# Reviewing a nanobody against a Chloropicon LYR protein

The target is the Complex 1 LYR protein domain-containing protein from Chloropicon: MASSTQVGHLFRQYMRAAQKFPDVNVREFLKRRGREEFRKHANETDGTKLKKIITEGEKSIAMIERTSLVYGIYAPKHPSVLMK

The starting binder is a 126-residue nanobody: QVQLVESGGGLVQAGGSLRLSCAASGNLFDFKRVGWYRQTPGSQRELVATIVYMGGEIAGNTNYVDSVKGRFTISGDNAKNTVYLQMSSLKPEDTAVYYCNLFQVDPDRYVAYDYWGQGTQVTVSS

A model of the two together, with the target as the first chain:
């Protein structure tokens, strides 16, 4: 059964994933969006709605982690890039 | 595959304005970083401005090189897959070929793609 304790754990997982993003602008955007979304659901008590919040949150965390990993490997590190 | 088409370059007097457009077509993903770069002969390409999209939203602040802050504005129309660079108070030192760059991530295949347009010439006469 989904619960407010699980939502709290999900929020911490989300913020940890967001904090790993290599670009400061995206990182701060993700953290701000995460705070807003989890505050919106802070008082939710309906079990079906809580389950949906948990499921969608888990999907978001996975997407952020994959995007962050790929970004970190492939994104240019310099403000200027030579082209062929 | 993605194609980028820049437009809006040309000759303009110092103090004038131009608006560059970068239209993208092809397979676009939710995470996209679009940048305008410029290059003069004999120099490396210089980043001018960036905008980032995630899930169809602008993700974070737009960024500019110091020399264009307050004069250039990057913006986008996600419905048209187009990014703009509004250039105002143009100076002769802004003369360059301007390139659009798209960096995007496919999180399902764990790969990134980096695309460049052909460039558009901006010439600012004194």
């Amino acid at each position: 059964m989904a619960s407010s304790t699980q939502v709290g754990h999900l929020f911490r997982q989300y913020m940890r994933a967001a904090q790993k993003f290599p670009d400061v602008n995206v990182r701060e955007f993700l953290k701000r969006r995460g705070r807003e979304e989890f505050r919106k659901h802070a008082n939710e008590t309906d079990g079906t709605k809580l389950k949906k919040i948990i499921t969608e949150g888990e999907k978001s965390i996975a997407m952020i982690e994959r995007t962050s990993l790929v970004y970190g490997i492939y994104a240019p590190k310099h403000p200027s890039v030579l082209m062929k | 595959q993605v194609q980028l088409v820049e437009s809006g370059g040309g000759l303009v007097q110092a103090g004038g304005s131009l608006r560059l457009s970068c239209a993208a077509s092809g397979n676009l993903f939710d995470f996209k970083r679009v940048g305008w770069y410029r290059q003069t002969p004999g120099s490396q390409r210089e980043l001018v401005a960036t905008i980032v999209y995630m899930g169809g939203e602008i993700a974070g602040n737009t960024n500019y090189v110091d020399s264009v802050k307050g004069r250039f504005t990057i913006s986008g129309d996600n419905a048209k897959n187009t990014v703009y660079l509004q250039m105002s108070s143009l100076k002769p030192e802004d003369t360059a070929v301007y390139y659009c760059n798209l960096f995007q991530v496919d999180p399902d295949r764990y790969v990134a793609y980096d695309y460049w347009g052909q460039g558009t010439q901006v010439t600012v006469s004194s």

The site is mostly helical, running from target Asn25 to Arg33 and from Met63 to Ala75, with loop residues such as Phe21 and His78 alongside. All three of the nanobody's CDR loops reach it, as does some framework. Numbering is sequential along each chain and follows no antibody scheme. Every structure and every shift in binding described here is computed, not measured.

## Round 1: P107A

For P107A, predicted binding to the target is higher. Binder Pro107 in CDR3 rests against target Met63. Alanine keeps that contact and adds a backbone hydrogen bond to target Arg66, perhaps because removing the proline ring lets the loop adjust. P107A is carried forward.

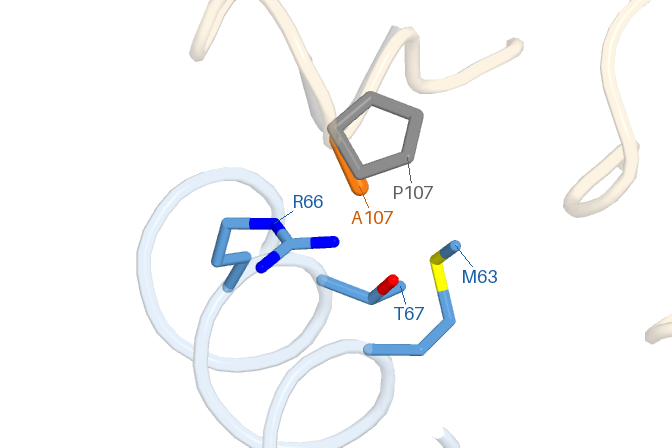
P107A beside target Met63, Arg66 and Thr67, with the old side chain gray, the new one orange and the target's residues blue. In every panel, a dashed line is a polar contact in that particular model; the description keeps to bonds found in a majority of the models.

## Round 2: A107D and D114F

In silico, A107D with D114F should lower affinity relative to the best design so far. In CDR3, Asp107 trades target Met63 for a salt bridge with Arg66, while Phe114 lies against target Pro76, which aspartate only grazed. These reasonable-looking contacts do not explain the decline, and both changes are dropped.

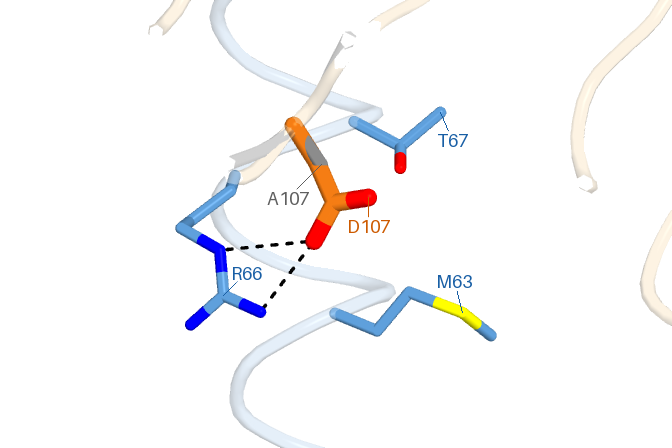
A107D with target Met63, Arg66 and Thr67.

## Round 3: M54F and G55L

The M54F and G55L pair greatly helps predicted binding. In CDR2, Phe54 keeps methionine's contacts with target Leu30, Ile64 and Thr67 and adds Met63. Leu55 reaches target Arg33, Met63 and Ile64, where glycine made no lasting contact.

Together they probably bury a largely nonpolar patch between the helical stretches, though the credit cannot be divided. Both join P107A in the best design so far.

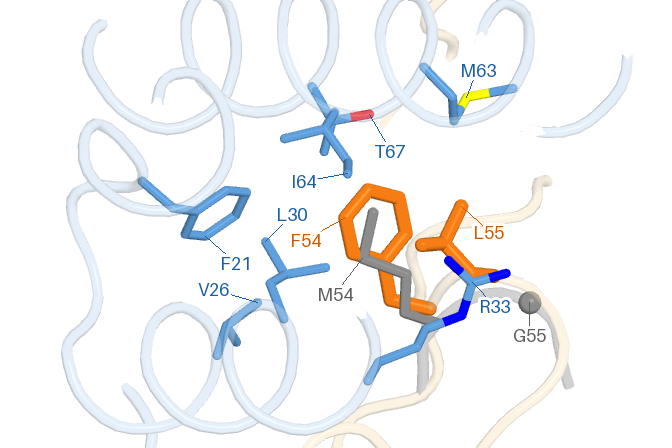
M54F and G55L among target Leu30, Arg33, Met63, Ile64 and Thr67.

## Round 4: F54Y and F103M

For F54Y with F103M, computed binding is much lower. Binder Tyr54 hydrogen-bonds to target Thr67 and touches Phe29, but both it and binder Leu55 let go of target Met63 and Ile64. In CDR3, Met103 keeps target Tyr71 and Tyr74 but loses Ala75. The new hydrogen bond seems poor compensation for the lost packing, and neither change is kept.

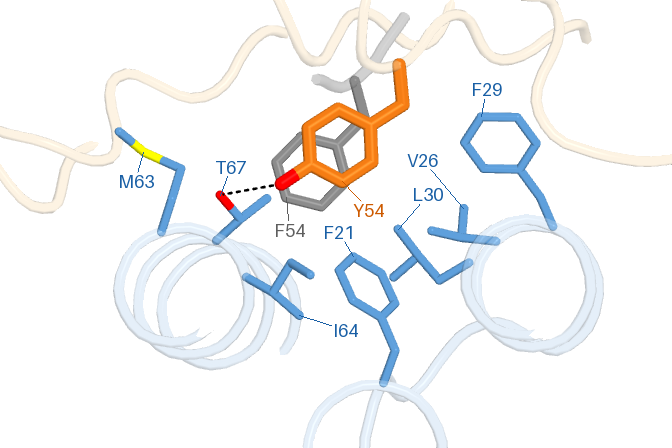
F54Y with target Phe29, Leu30, Met63, Ile64 and Thr67.

## Round 5: L55S and V105S

In silico, L55S with V105S should sharply lower affinity. Binder Ser55 only brushes target Arg33 and no longer reaches Met63 or Ile64. Ser105 in CDR3 retains target Val70 but loses Thr67. Small polar side chains likely leave these surfaces poorly covered, so the pair is discarded.

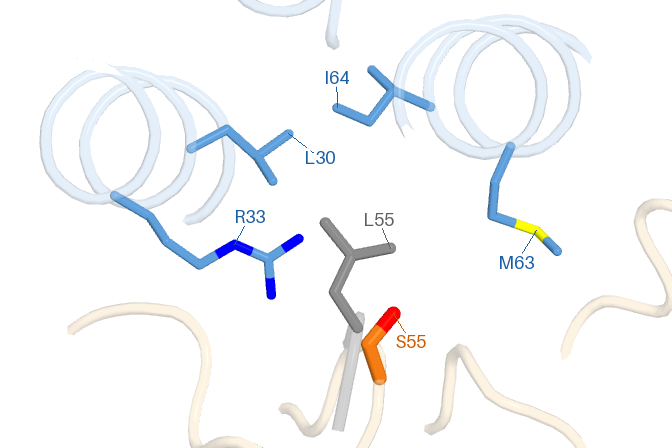
L55S near target Leu30, Arg33, Met63 and Ile64.

## Round 6: E57L and Y110N

The E57L and Y110N pair badly hurts predicted binding. Leu57 in CDR2 still meets target Phe29 but cannot form glutamate's salt bridge with target Arg33. In CDR3, Tyr110 covers target Arg66, Leu69 and Val70, whereas asparagine hardly reaches the surface. Either loss could be responsible, and the original residues stay.

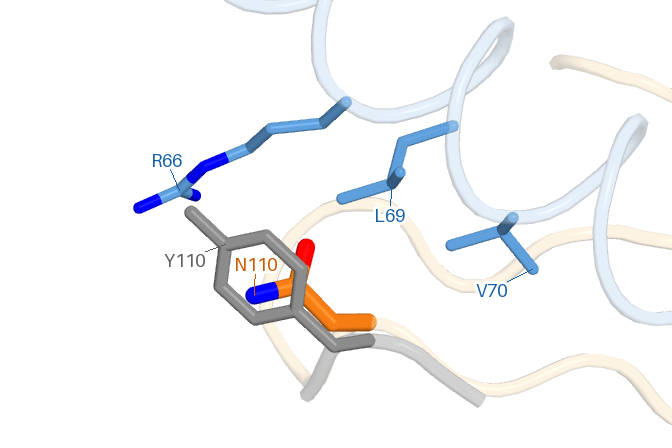
Y110N opposite target Arg66, Leu69 and Val70.

## Round 7: F103W and A112D

For F103W with A112D, predicted binding is about steady. Binder Trp103 keeps target Tyr71, Tyr74 and Ala75 and extends to His78, while Asp112 in CDR3 touches target Tyr74 as alanine does. Binder Arg33 loses its hydrogen bond to target Tyr71. There appears to be room for a larger ring, but the pair brings no gain and is not adopted.

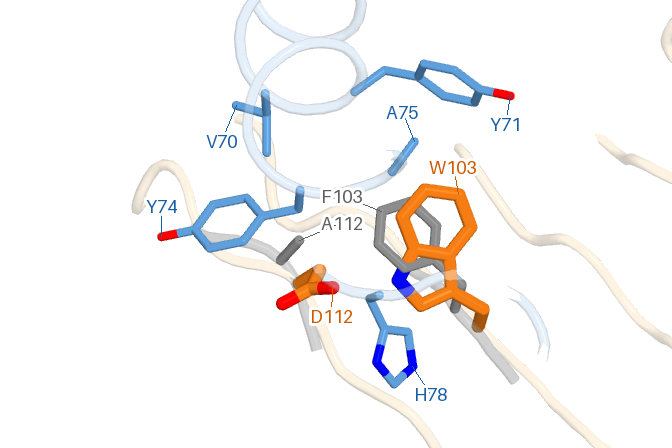
F103W and A112D with target Tyr71, Tyr74, Ala75 and His78.

## Round 8: F31Y

In silico, F31Y should lower affinity considerably. Binder Phe31 in CDR1 sits among target Phe21, Val26, Thr67 and Tyr71. Tyrosine keeps them all and adds a hydrogen bond to target Asp23, so the contacts alone do not account for the result. One possibility is that a hydroxyl is costly to bury in this mostly nonpolar pocket. Phe31 stays.

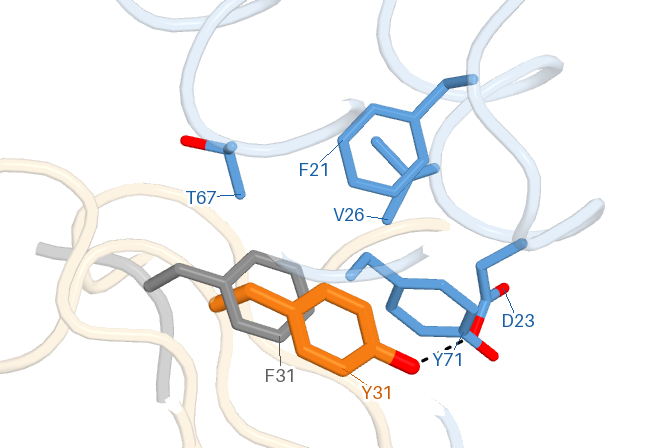
F31Y among target Phe21, Asp23, Val26, Thr67 and Tyr71.

## Round 9: D114N

The D114N change is roughly neutral for predicted binding. Binder Asp114 leans on target His78, while asparagine has no stable partner. That contact, and the charge, apparently contribute little. The best design so far is unchanged.

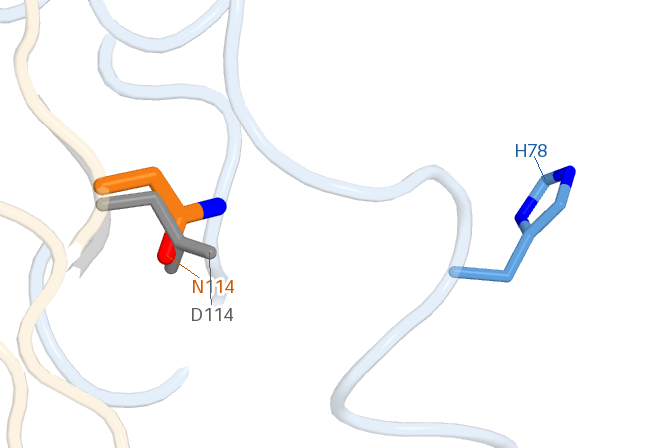
D114N near target His78.

## Round 10: D30L and F103A

For D30L with F103A, modelled binding is lower. Leu30 in CDR1 settles against target Met63, which aspartate only skims. Binder Ala103 gives up target Tyr71, Tyr74 and Ala75, touching Val81 instead, and binder Arg33 loses its bond to target Tyr71. Removing the ring plausibly costs more than the leucine adds. Neither is kept.

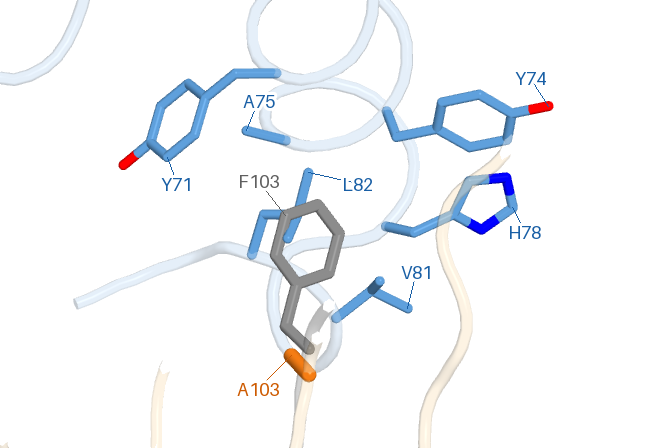
F103A with target Tyr71, Tyr74, Ala75 and Val81.

## Round 11: F54W and V105D

In silico, F54W with V105D should lower affinity steeply. Binder Trp54 gains target Phe29 and Asp105 forms a salt bridge with target Arg66, but both lose Thr67. The whole binder shifts, and its Leu55 comes off target Ile64. Extra bulk at 54 or a charge beside target Val70 could each disturb the fit. Both are dropped.

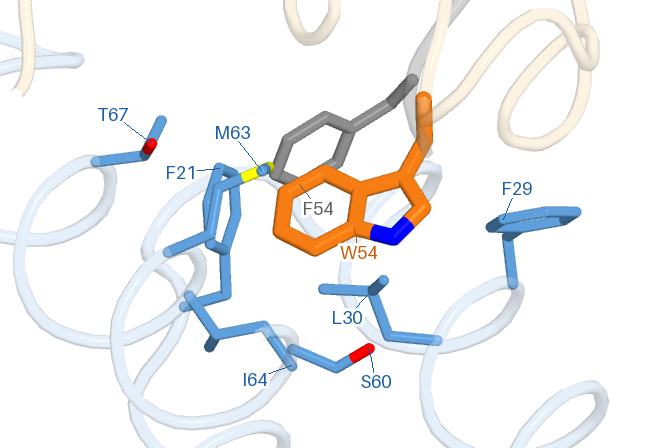
F54W with target Phe29, Leu30, Met63, Ile64 and Thr67.

## Round 12: T50V and L55Y

The T50V and L55Y pair hurts predicted binding. Val50 in CDR2 firms up a faint contact with target Ser80. Binder Tyr55 keeps leucine's partners, adding target Leu30 and a hydrogen bond to the backbone of target Ser60.

However, binder Phe54 loses target Ile64, and binder Glu57 loses its salt bridge with target Arg33. The larger ring may crowd its neighbours, and the pair is set aside.

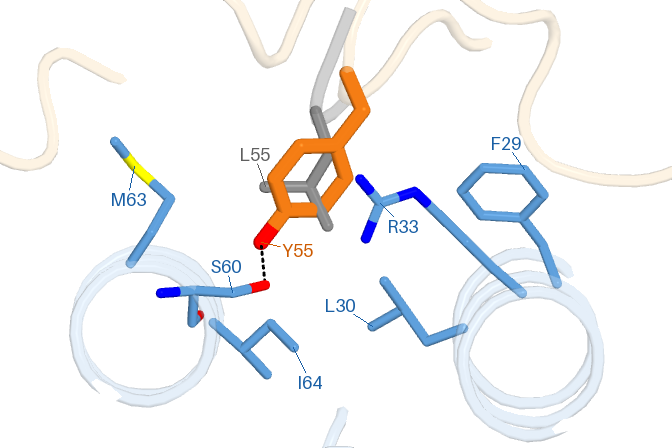
L55Y with target Leu30, Arg33, Ser60, Met63 and Ile64.

## Round 13: D108L

For D108L, computed binding is essentially steady. Asp108 in CDR3 forms a salt bridge with target Arg66, which leucine scarcely contacts. The bridge seems dispensable, perhaps because water competes for both charges. With nothing gained, Asp108 remains.

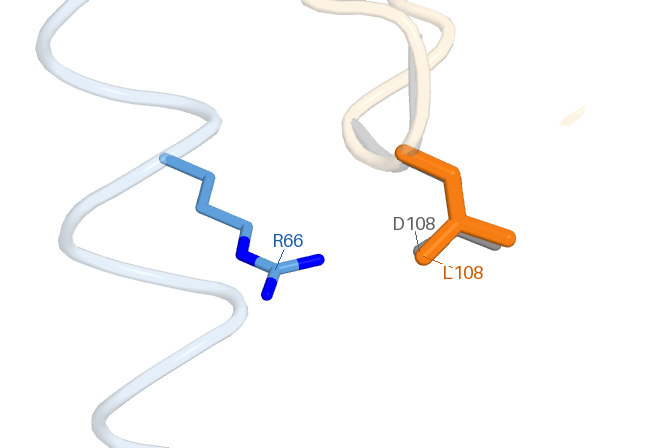
D108L beside target Arg66.

## Round 14: L55E and A59F

In silico, L55E with A59F should lower affinity markedly. Binder Glu55 forms a salt bridge with target Arg33 and a hydrogen bond to Ser60 but abandons Met63 and Ile64. Phe59 in CDR2 meets only target Phe29, as alanine does, and framework Asn61 loses its backbone bond to target Asn25. Polar contacts again seem a poor exchange for nonpolar packing, although A59F may share the cost. Neither is carried forward.

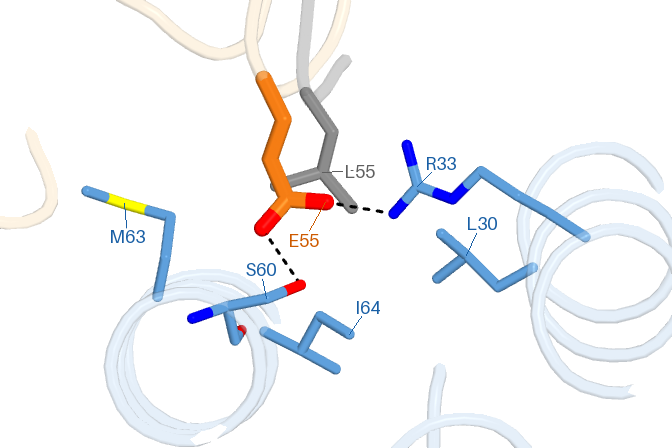
L55E with target Arg33, Ser60, Met63 and Ile64.

## Round 15: T50D

The T50D change is about neutral for predicted binding. Binder Thr50 makes only glancing contact with target Ser80, and aspartate makes none that persists. This position appears peripheral, and threonine stays.

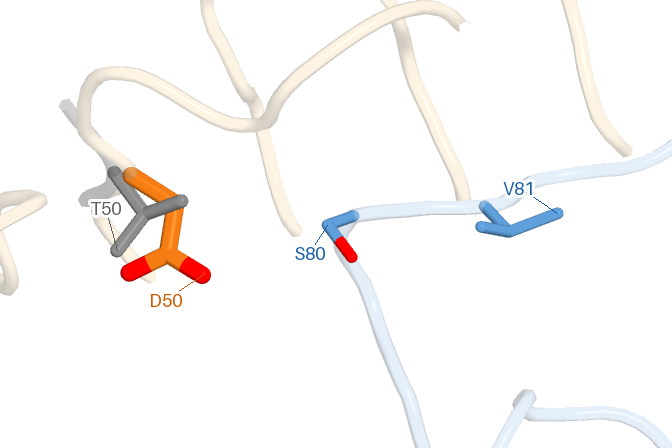
T50D near target Ser80 and Val81.

## Round 16: F54R

For F54R, predicted binding is far lower. Binder Phe54 nests against target Leu30, Met63, Ile64 and Thr67, but with arginine no reliable bound arrangement emerges, so new contacts cannot be assigned. A positive charge probably suits this greasy patch badly. Phe54 is retained.

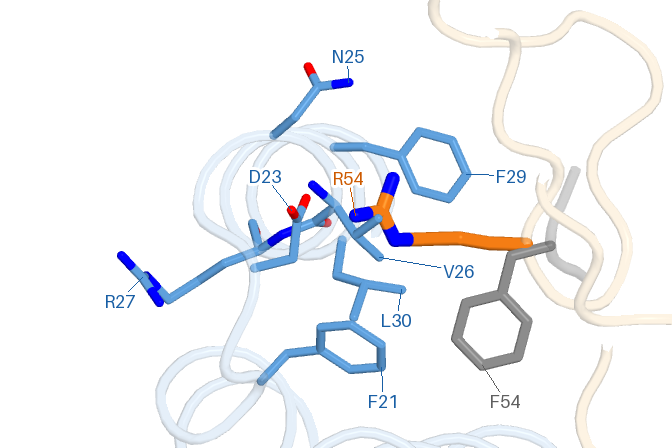
The F54R variant laid onto the earlier design's pose, with target Phe21, Val26, Phe29 and Leu30.

## Round 17: F31Y and L55I

In silico, F31Y with L55I should lower affinity substantially. Binder Tyr31 keeps target Phe21, Thr67 and Tyr71 but loses Val26. Binder Ile55 holds target Met63 but not Arg33 or Ile64, perhaps because it branches closer to the backbone. Since F31Y alone already brings a large predicted loss, isoleucine's own effect is unclear. Both are dropped.

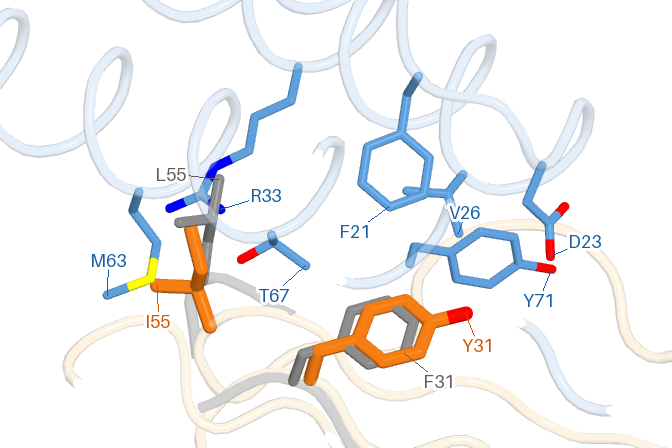
F31Y and L55I with target Phe21, Val26, Arg33, Met63, Thr67 and Tyr71.

## The resulting design

The best design overall comes from round 3 and carries P107A, M54F and G55L. It is predicted to bind far better than the start, with a confidently modelled interface.

Its sequence is: QVQLVESGGGLVQAGGSLRLSCAASGNLFDFKRVGWYRQTPGSQRELVATIVYFLGEIAGNTNYVDSVKGRFTISGDNAKNTVYLQMSSLKPEDTAVYYCNLFQVDADRYVAYDYWGQGTQVTVSS

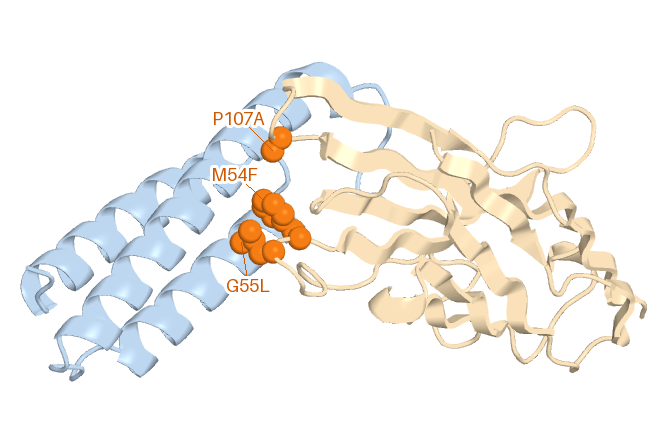
The whole final complex, with the target pale blue, the binder pale orange and side chains that differ from the start as orange spheres.

## What this target wants

The predictions favor close nonpolar packing. Binder Phe31 fills the pocket of target Phe21, Val26, Thr67 and Tyr71, while binder Phe54 and Leu55 cover target Leu30, Met63 and Ile64. They disfavor tyrosine at 31 and arginine at 54, each tested alone. Every other replacement for Phe54 or Leu55 also fares worse, though always alongside a second change.

In CDR3, the predictions favor alanine over proline at 107. Paired changes more tentatively support an aromatic ring at 103 against target Tyr71 and Tyr74, valine at 105 against target Thr67 and Val70, and tyrosine at 110 over target Leu69. Binder Glu57, paired with target Arg33 in CDR2's part of the site, is worth keeping on similar evidence.

Binder positions 50, 108 and 114 tolerate the single changes tried. Above all, the predictions argue against giving up nonpolar contact to gain a hydrogen bond or salt bridge.